Scientist: How does a nanobody hold a surface where oily strand side chains lie beside an exposed tyrosine and charged loops? It has to cover the nonpolar groups while giving the polar ones suitable partners. Our site is on an HTH iclR-type domain-containing protein.

The target is: MVRKVDQTKINKILEALKKHPEGTYVSQISRETNLAKTTVSYLINTKLKDKIQEIILGEKGLFKILKLKT

The starting nanobody is: DVQLVESGGGLVQAGGSLRLSCAASGFTFSNSFMYWGRQAPGKGREWVSGIAPAGDDIAYASSVKGRFTISRDNAKNTLYLQMNNLKPEDTALYYCVKPSARYNPETGSVEVYDYWGQGTQVTVSS

Colleague: All structures and binding changes here are computed, not measured. Numbering runs sequentially along each chain, without an antibody scheme. At the start, binder Phe33 in CDR1 lies against target Tyr25, Leu57, Phe63 and Ile65. CDR2 gathers around that tyrosine, while CDR3 reaches target Gln53, Ile55 and Leu57.

Scientist: After the binder substitution F33I, does predicted binding go down?

Colleague: Yes, sharply, so the starting design stays. The variant cannot be placed reliably on the target. Presumably a smaller, branched side chain cannot replace the flat ring that spans four target residues.

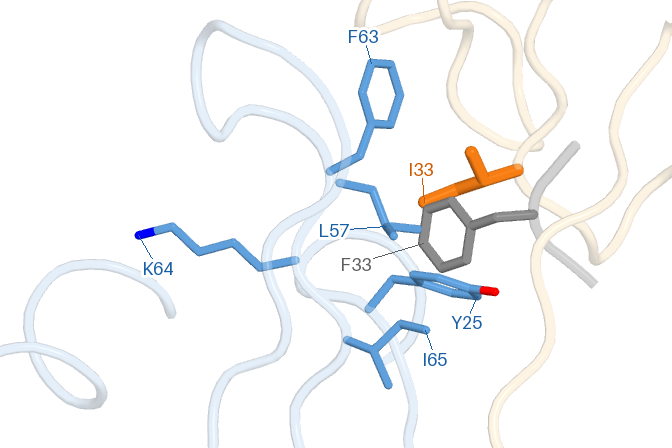
F33I beside target Tyr25, Leu57, Phe63 and Ile65, with the old side chain gray, the new one orange and target residues blue. Throughout, dashed lines are the polar contacts of just the one model drawn; a bond that most other predictions lack is treated as absent in the text.

Scientist: Do A52T and D57E together tend to improve or spoil binding?

Colleague: They are predicted to improve it, and both carry forward. In CDR2, Thr52 keeps alanine's contact with target Tyr25 and adds Phe63. Glu57 keeps the hydrogen bond to target Ser27 and trades a salt bridge with Lys37 for contact with Tyr25. Binder Ala54 loses its backbone hydrogen bond to that tyrosine, while binder Lys98 gains a salt bridge to target Glu22. Fuller coverage of the aromatic rings may explain the gain, but neither substitution can be credited alone.

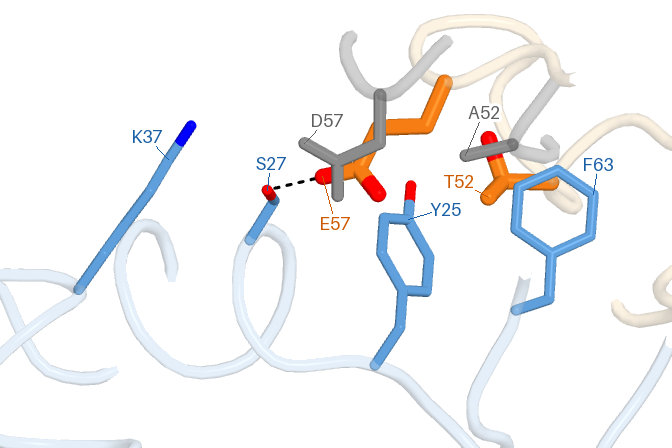
A52T and D57E with target Tyr25, Ser27, Lys37 and Phe63.

Scientist: Does binding survive P99A intact?

Colleague: Yes, and the prediction improves, making this the best design so far. In CDR3, Pro99 rests against target Leu57 and Ile65, whereas alanine only grazes Leu57. However, binder Ser100 and the Ala101 backbone now hydrogen-bond to target Glu22. Removing proline's constraint may let the loop settle there.

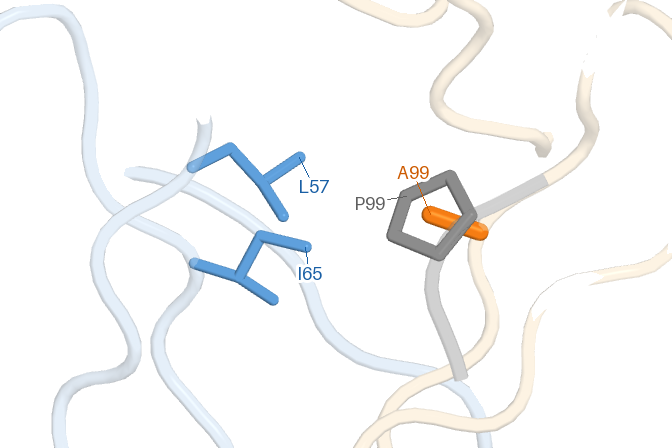
P99A with target Leu57 and Ile65.

Scientist: With F33E and P53W, would the binder lose grip?

Colleague: Yes, its modelled grip would loosen greatly, so neither is kept. Binder Phe33 touches target Thr24, Tyr25 and Ile65, and CDR2's Pro53 also meets Tyr25. The variant has no dependable placement. A charge on a largely nonpolar patch could be responsible, as could tryptophan's bulk.

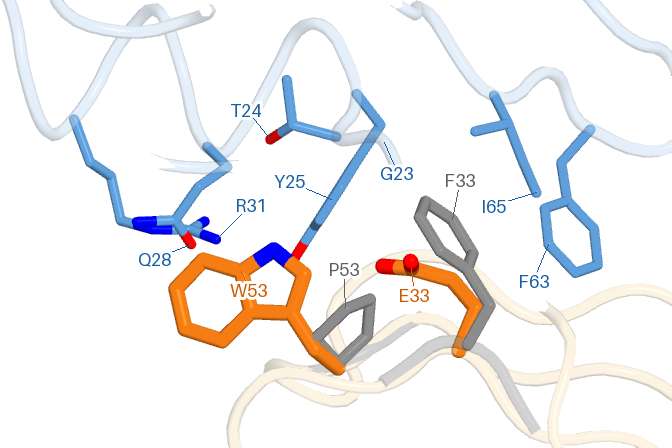
F33E and P53W laid onto the earlier design's pose, near target Thr24, Tyr25, Arg31 and Ile65.

Scientist: After F33I with E57N, does predicted binding fall?

Colleague: Yes, steeply, and both are dropped. No trustworthy arrangement emerges, so we cannot tell whether Asn57 retains glutamate's contacts with target Tyr25 and Ser27. Given the first step, losing the binder's Phe33 ring may be enough.

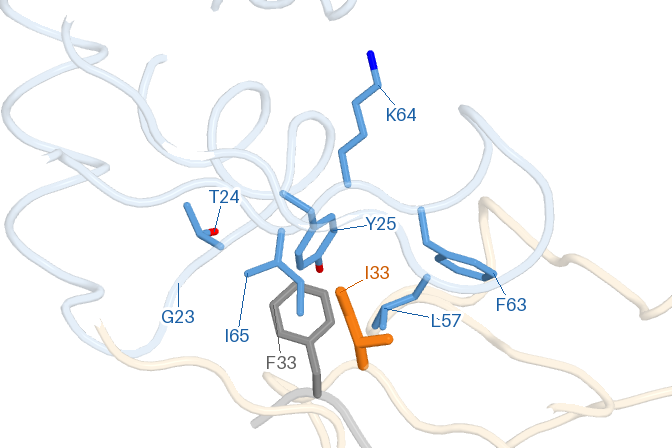
F33I with target Thr24, Tyr25, Phe63 and Ile65.

Scientist: Do T52L and K98N help or spoil binding?

Colleague: They spoil it badly in the prediction and are discarded. Leu52 still meets target Tyr25 and Phe63, but binder Asp56 and Glu57 lose their contacts with that tyrosine, perhaps displaced by leucine. In CDR3, neutral Asn98 gives up lysine's salt bridge to target Glu22. Either change could matter.

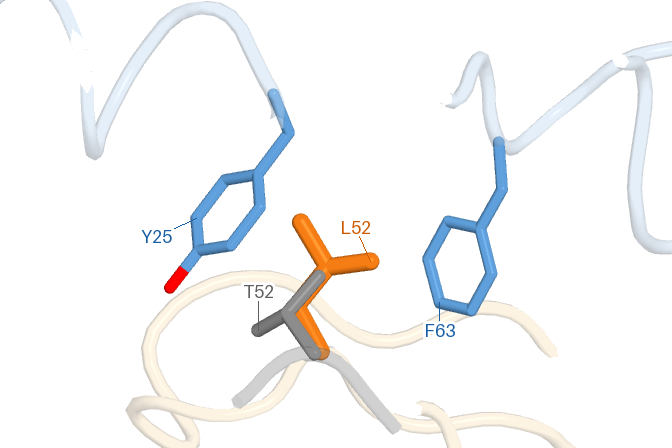
T52L with target Tyr25 and Phe63.

Scientist: Does binding come through S32T intact?

Colleague: No, it is predicted to weaken greatly, so serine stays. Either residue at this CDR1 position only brushes target Glu22, yet binder Ser100 and Ala101 lose their hydrogen bonds to that glutamate. The added methyl group may disturb the neighbouring CDR3 loop.

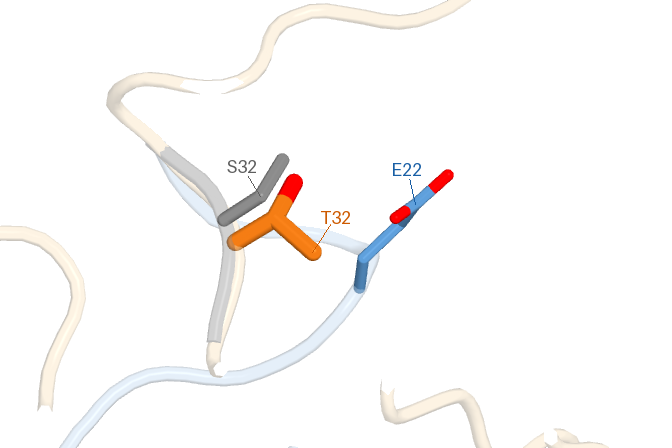
S32T with target Glu22.

Scientist: Would a variant with S100R and Y103Q lose its hold?

Colleague: Yes, its computed hold is far looser, so neither CDR3 substitution stays. Despite its positive charge, Arg100 hardly reaches target Glu22, to which serine hydrogen-bonds. Binder Ala101 and Arg102 lose their links to Glu22 too. Gln103 replaces tyrosine's packing against target Lys69 and Thr70 with a hydrogen bond to Thr70. The cost could arise at either position.

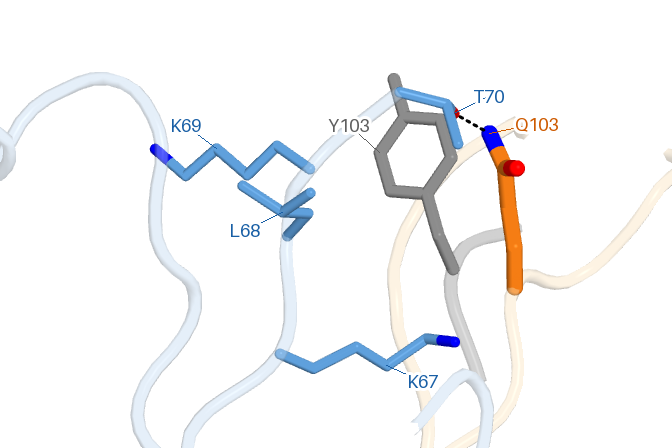
Y103Q with target Lys67, Leu68, Lys69 and Thr70.

Scientist: After S32F and V110P, does predicted binding go down?

Colleague: Yes, a long way, and both are rejected. Phe32 leans on target Glu22 more than serine does, but binder Lys98 and Ser100 lose their bonds to it. In CDR3, Pro110 keeps valine's packing with target Gln53 and Ile55 but loses Lys67. The backbone hydrogen bond to Gln53 also goes, consistent with proline lacking an amide hydrogen.

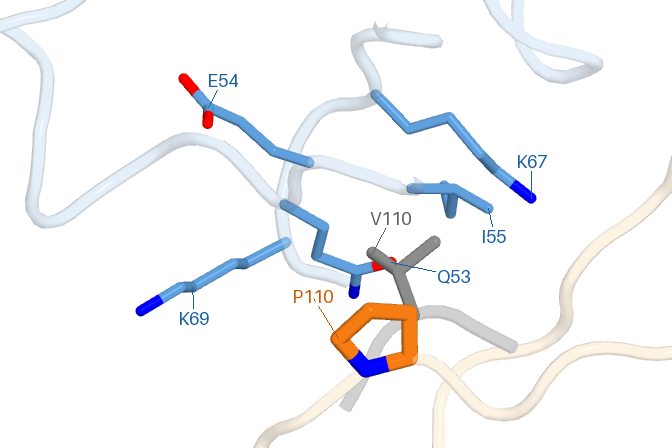
V110P with target Gln53, Ile55 and Lys67.

Scientist: Does F33P with K98R tend to improve binding or spoil it?

Colleague: It is expected to spoil it severely, so the best design so far stands. The variant finds no convincing position, leaving open whether Arg98 preserves the salt bridge to target Glu22. Arginine keeps the charge, whereas Pro33 removes the aromatic ring and constrains CDR1, making it the likelier cause, though unproven.

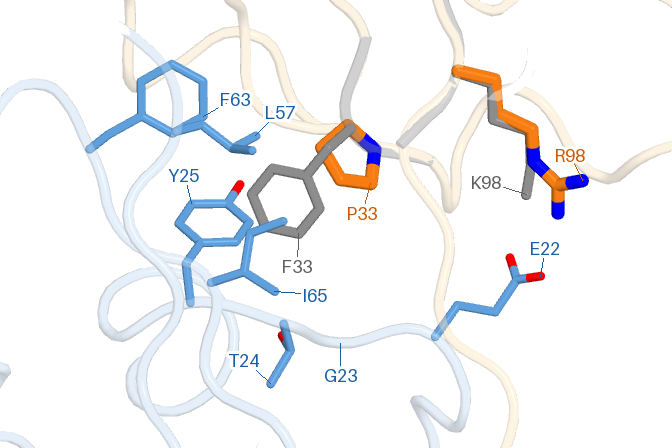
F33P and K98R laid onto the earlier design's pose, near target Glu22, Thr24, Tyr25 and Ile65.

Scientist: Does binding survive Y103T intact?

Colleague: No, modelled binding weakens greatly, and tyrosine stays. Thr103 gives up the packing against target Lys69 and Thr70 and merely skims Lys67. Binder Val110 also loses its backbone hydrogen bond to target Gln53. This single substitution suggests that tyrosine's reach steadies this part of CDR3.

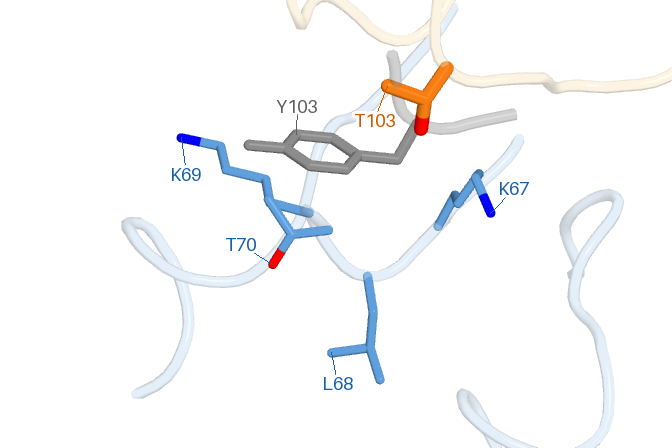
Y103T with target Lys67, Lys69 and Thr70.

Scientist: Would F33L with V110Q loosen the grip?

Colleague: Yes, the predicted grip is far weaker, and neither is retained. With the variant's placement uncertain, contacts cannot explain why. Leucine is nonpolar but lacks phenylalanine's flat face, while polar Gln110 may suit target Ile55 less well than valine does.

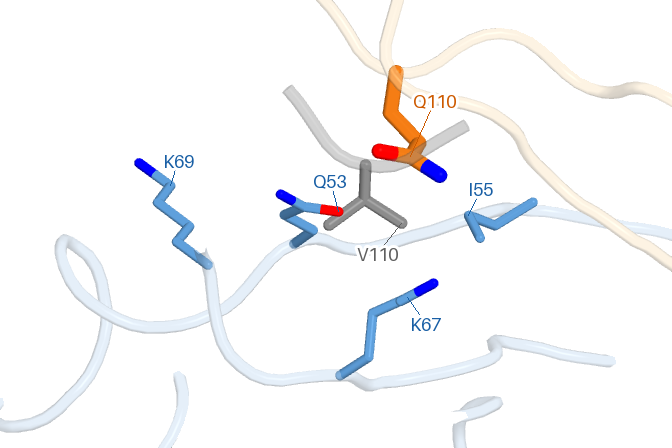
V110Q with target Gln53, Ile55 and Lys67.

Scientist: After F33M and Y103W, does computed binding drop?

Colleague: Yes, heavily, so both are set aside. Met33 keeps target Ile65 but exchanges Thr24 and Tyr25 for Leu57 and Phe63. Trp103 meets target Gln53 instead of Lys69 and Thr70. Binder Lys98 and Ser100 also lose their bonds to target Glu22. The new packing apparently fails to repay these losses.

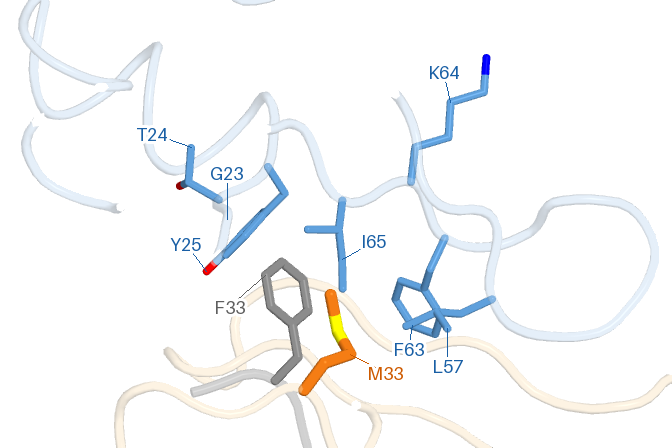
F33M with target Thr24, Tyr25, Leu57, Phe63 and Ile65.

Scientist: Do G50S and A99Y tend to improve or spoil binding?

Colleague: They improve predicted binding, giving a new best design so far. In CDR2, Gly50 scarcely meets target Phe63, whereas serine rests against it and hydrogen-bonds to the target's Leu57 backbone. Where Ala99 only grazes Leu57, Tyr99 spans target Glu22, Ile55, Leu57 and Ile65 and hydrogen-bonds to the Glu22 backbone. Binder Ala101 and Arg102 lose their bonds to that glutamate. Filling space while satisfying backbone groups plausibly outweighs this, though the step does not separate the two substitutions.

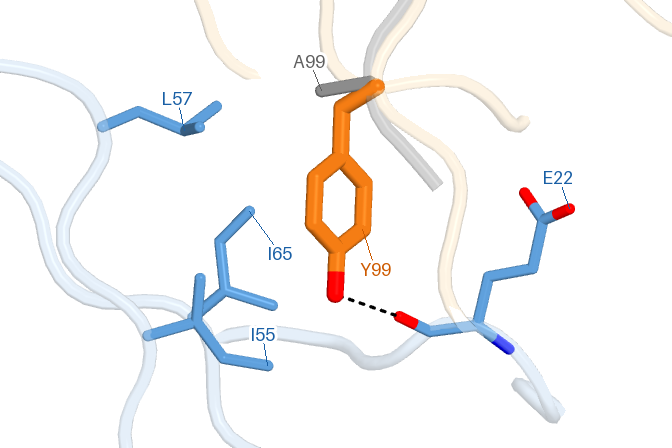
A99Y with target Glu22, Ile55, Leu57 and Ile65.

Scientist: Does binding remain intact with S50Y and S100K?

Colleague: No, it is predicted to weaken greatly, so both serines stay. Tyr50 hydrogen-bonds to the backbone of target Gly58 instead of Leu57. Binder Tyr35 and Trp47 lose their packing with target Leu57, and binder Phe33 loses target Phe63, suggesting crowding. Lys100 makes no lasting contact, forfeiting serine's hydrogen bond to target Glu22.

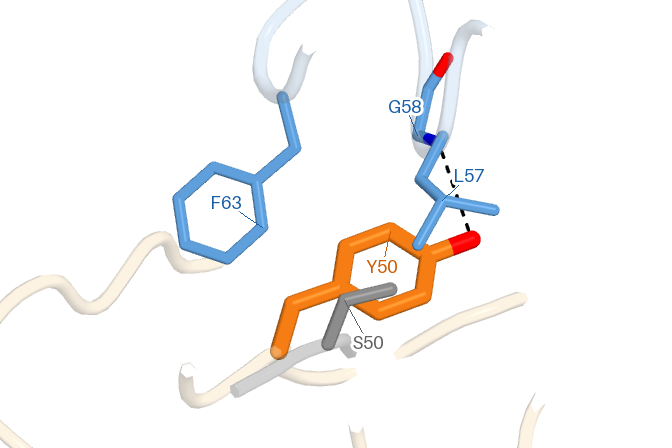
S50Y with target Leu57, Gly58 and Phe63.

Scientist: With A101V and G108H, would the binder lose grip?

Colleague: Yes, its expected grip would loosen, though less than in the previous step, and neither is kept. In CDR3, Val101 sits against target Glu22, which alanine only brushes. His108 trades glycine's faint contact with target Lys69 for an equally faint one with Thr70. The hydrogen bonds from binder Ser50 and Ser100 disappear, as does binder Tyr103's contact with target Lys69, so the added bulk may shift the fit.

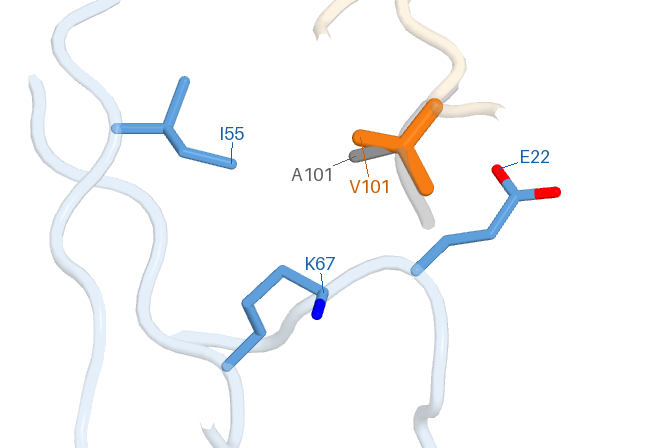
A101V with target Glu22, Ile55 and Lys67.

Scientist: Which design is best overall?

Colleague: The one carrying G50S, A52T, D57E and P99Y, the last reached by way of alanine. It is predicted to bind far better than the start, with a confidently modelled interface.

Its sequence is: DVQLVESGGGLVQAGGSLRLSCAASGFTFSNSFMYWGRQAPGKGREWVSSITPAGDEIAYASSVKGRFTISRDNAKNTLYLQMNNLKPEDTALYYCVKYSARYNPETGSVEVYDYWGQGTQVTVSS

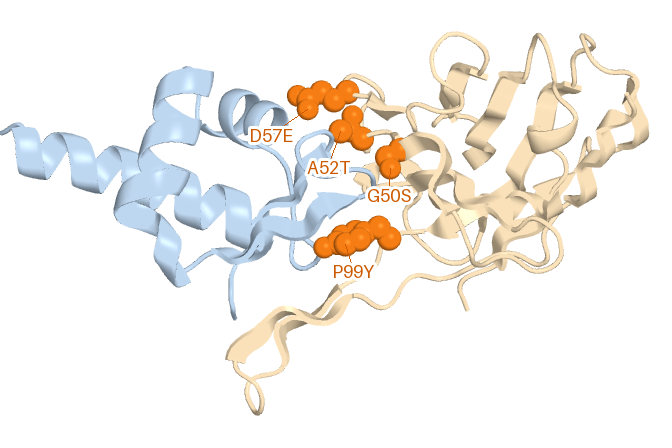
The whole final complex, with the target pale blue, the binder pale orange and side chains that differ from the start as orange spheres.

Scientist: What does this target want from a binder?

Colleague: The predictions favor aromatic cover for its nonpolar patch: binder Phe33 against target Tyr25, Phe63 and Ile65, and binder Tyr99 across target Ile55, Leu57 and Ile65. In CDR2, they favor small, hydroxyl-bearing Ser50 and Thr52 beside target Phe63, with acidic Asp56 and Glu57 around target Tyr25, Ser27 and Arg31. In CDR3, they favor Lys98 and Ser100 as partners for target Glu22, Tyr103 against target Lys69 and Thr70, and nonpolar Val110 with its backbone bonded to target Gln53.

They argue against replacing binder Phe33, shortening Tyr103 or enlarging Ser32. Bulky residues at binder positions 50 and 52, long positive ones at 100 and proline at 110 also look unfavorable, though that evidence comes only from paired substitutions. Overall, the predictions favor added packing that preserves the hydrogen bond from binder Ser100 and the salt bridge from binder Lys98 to target Glu22.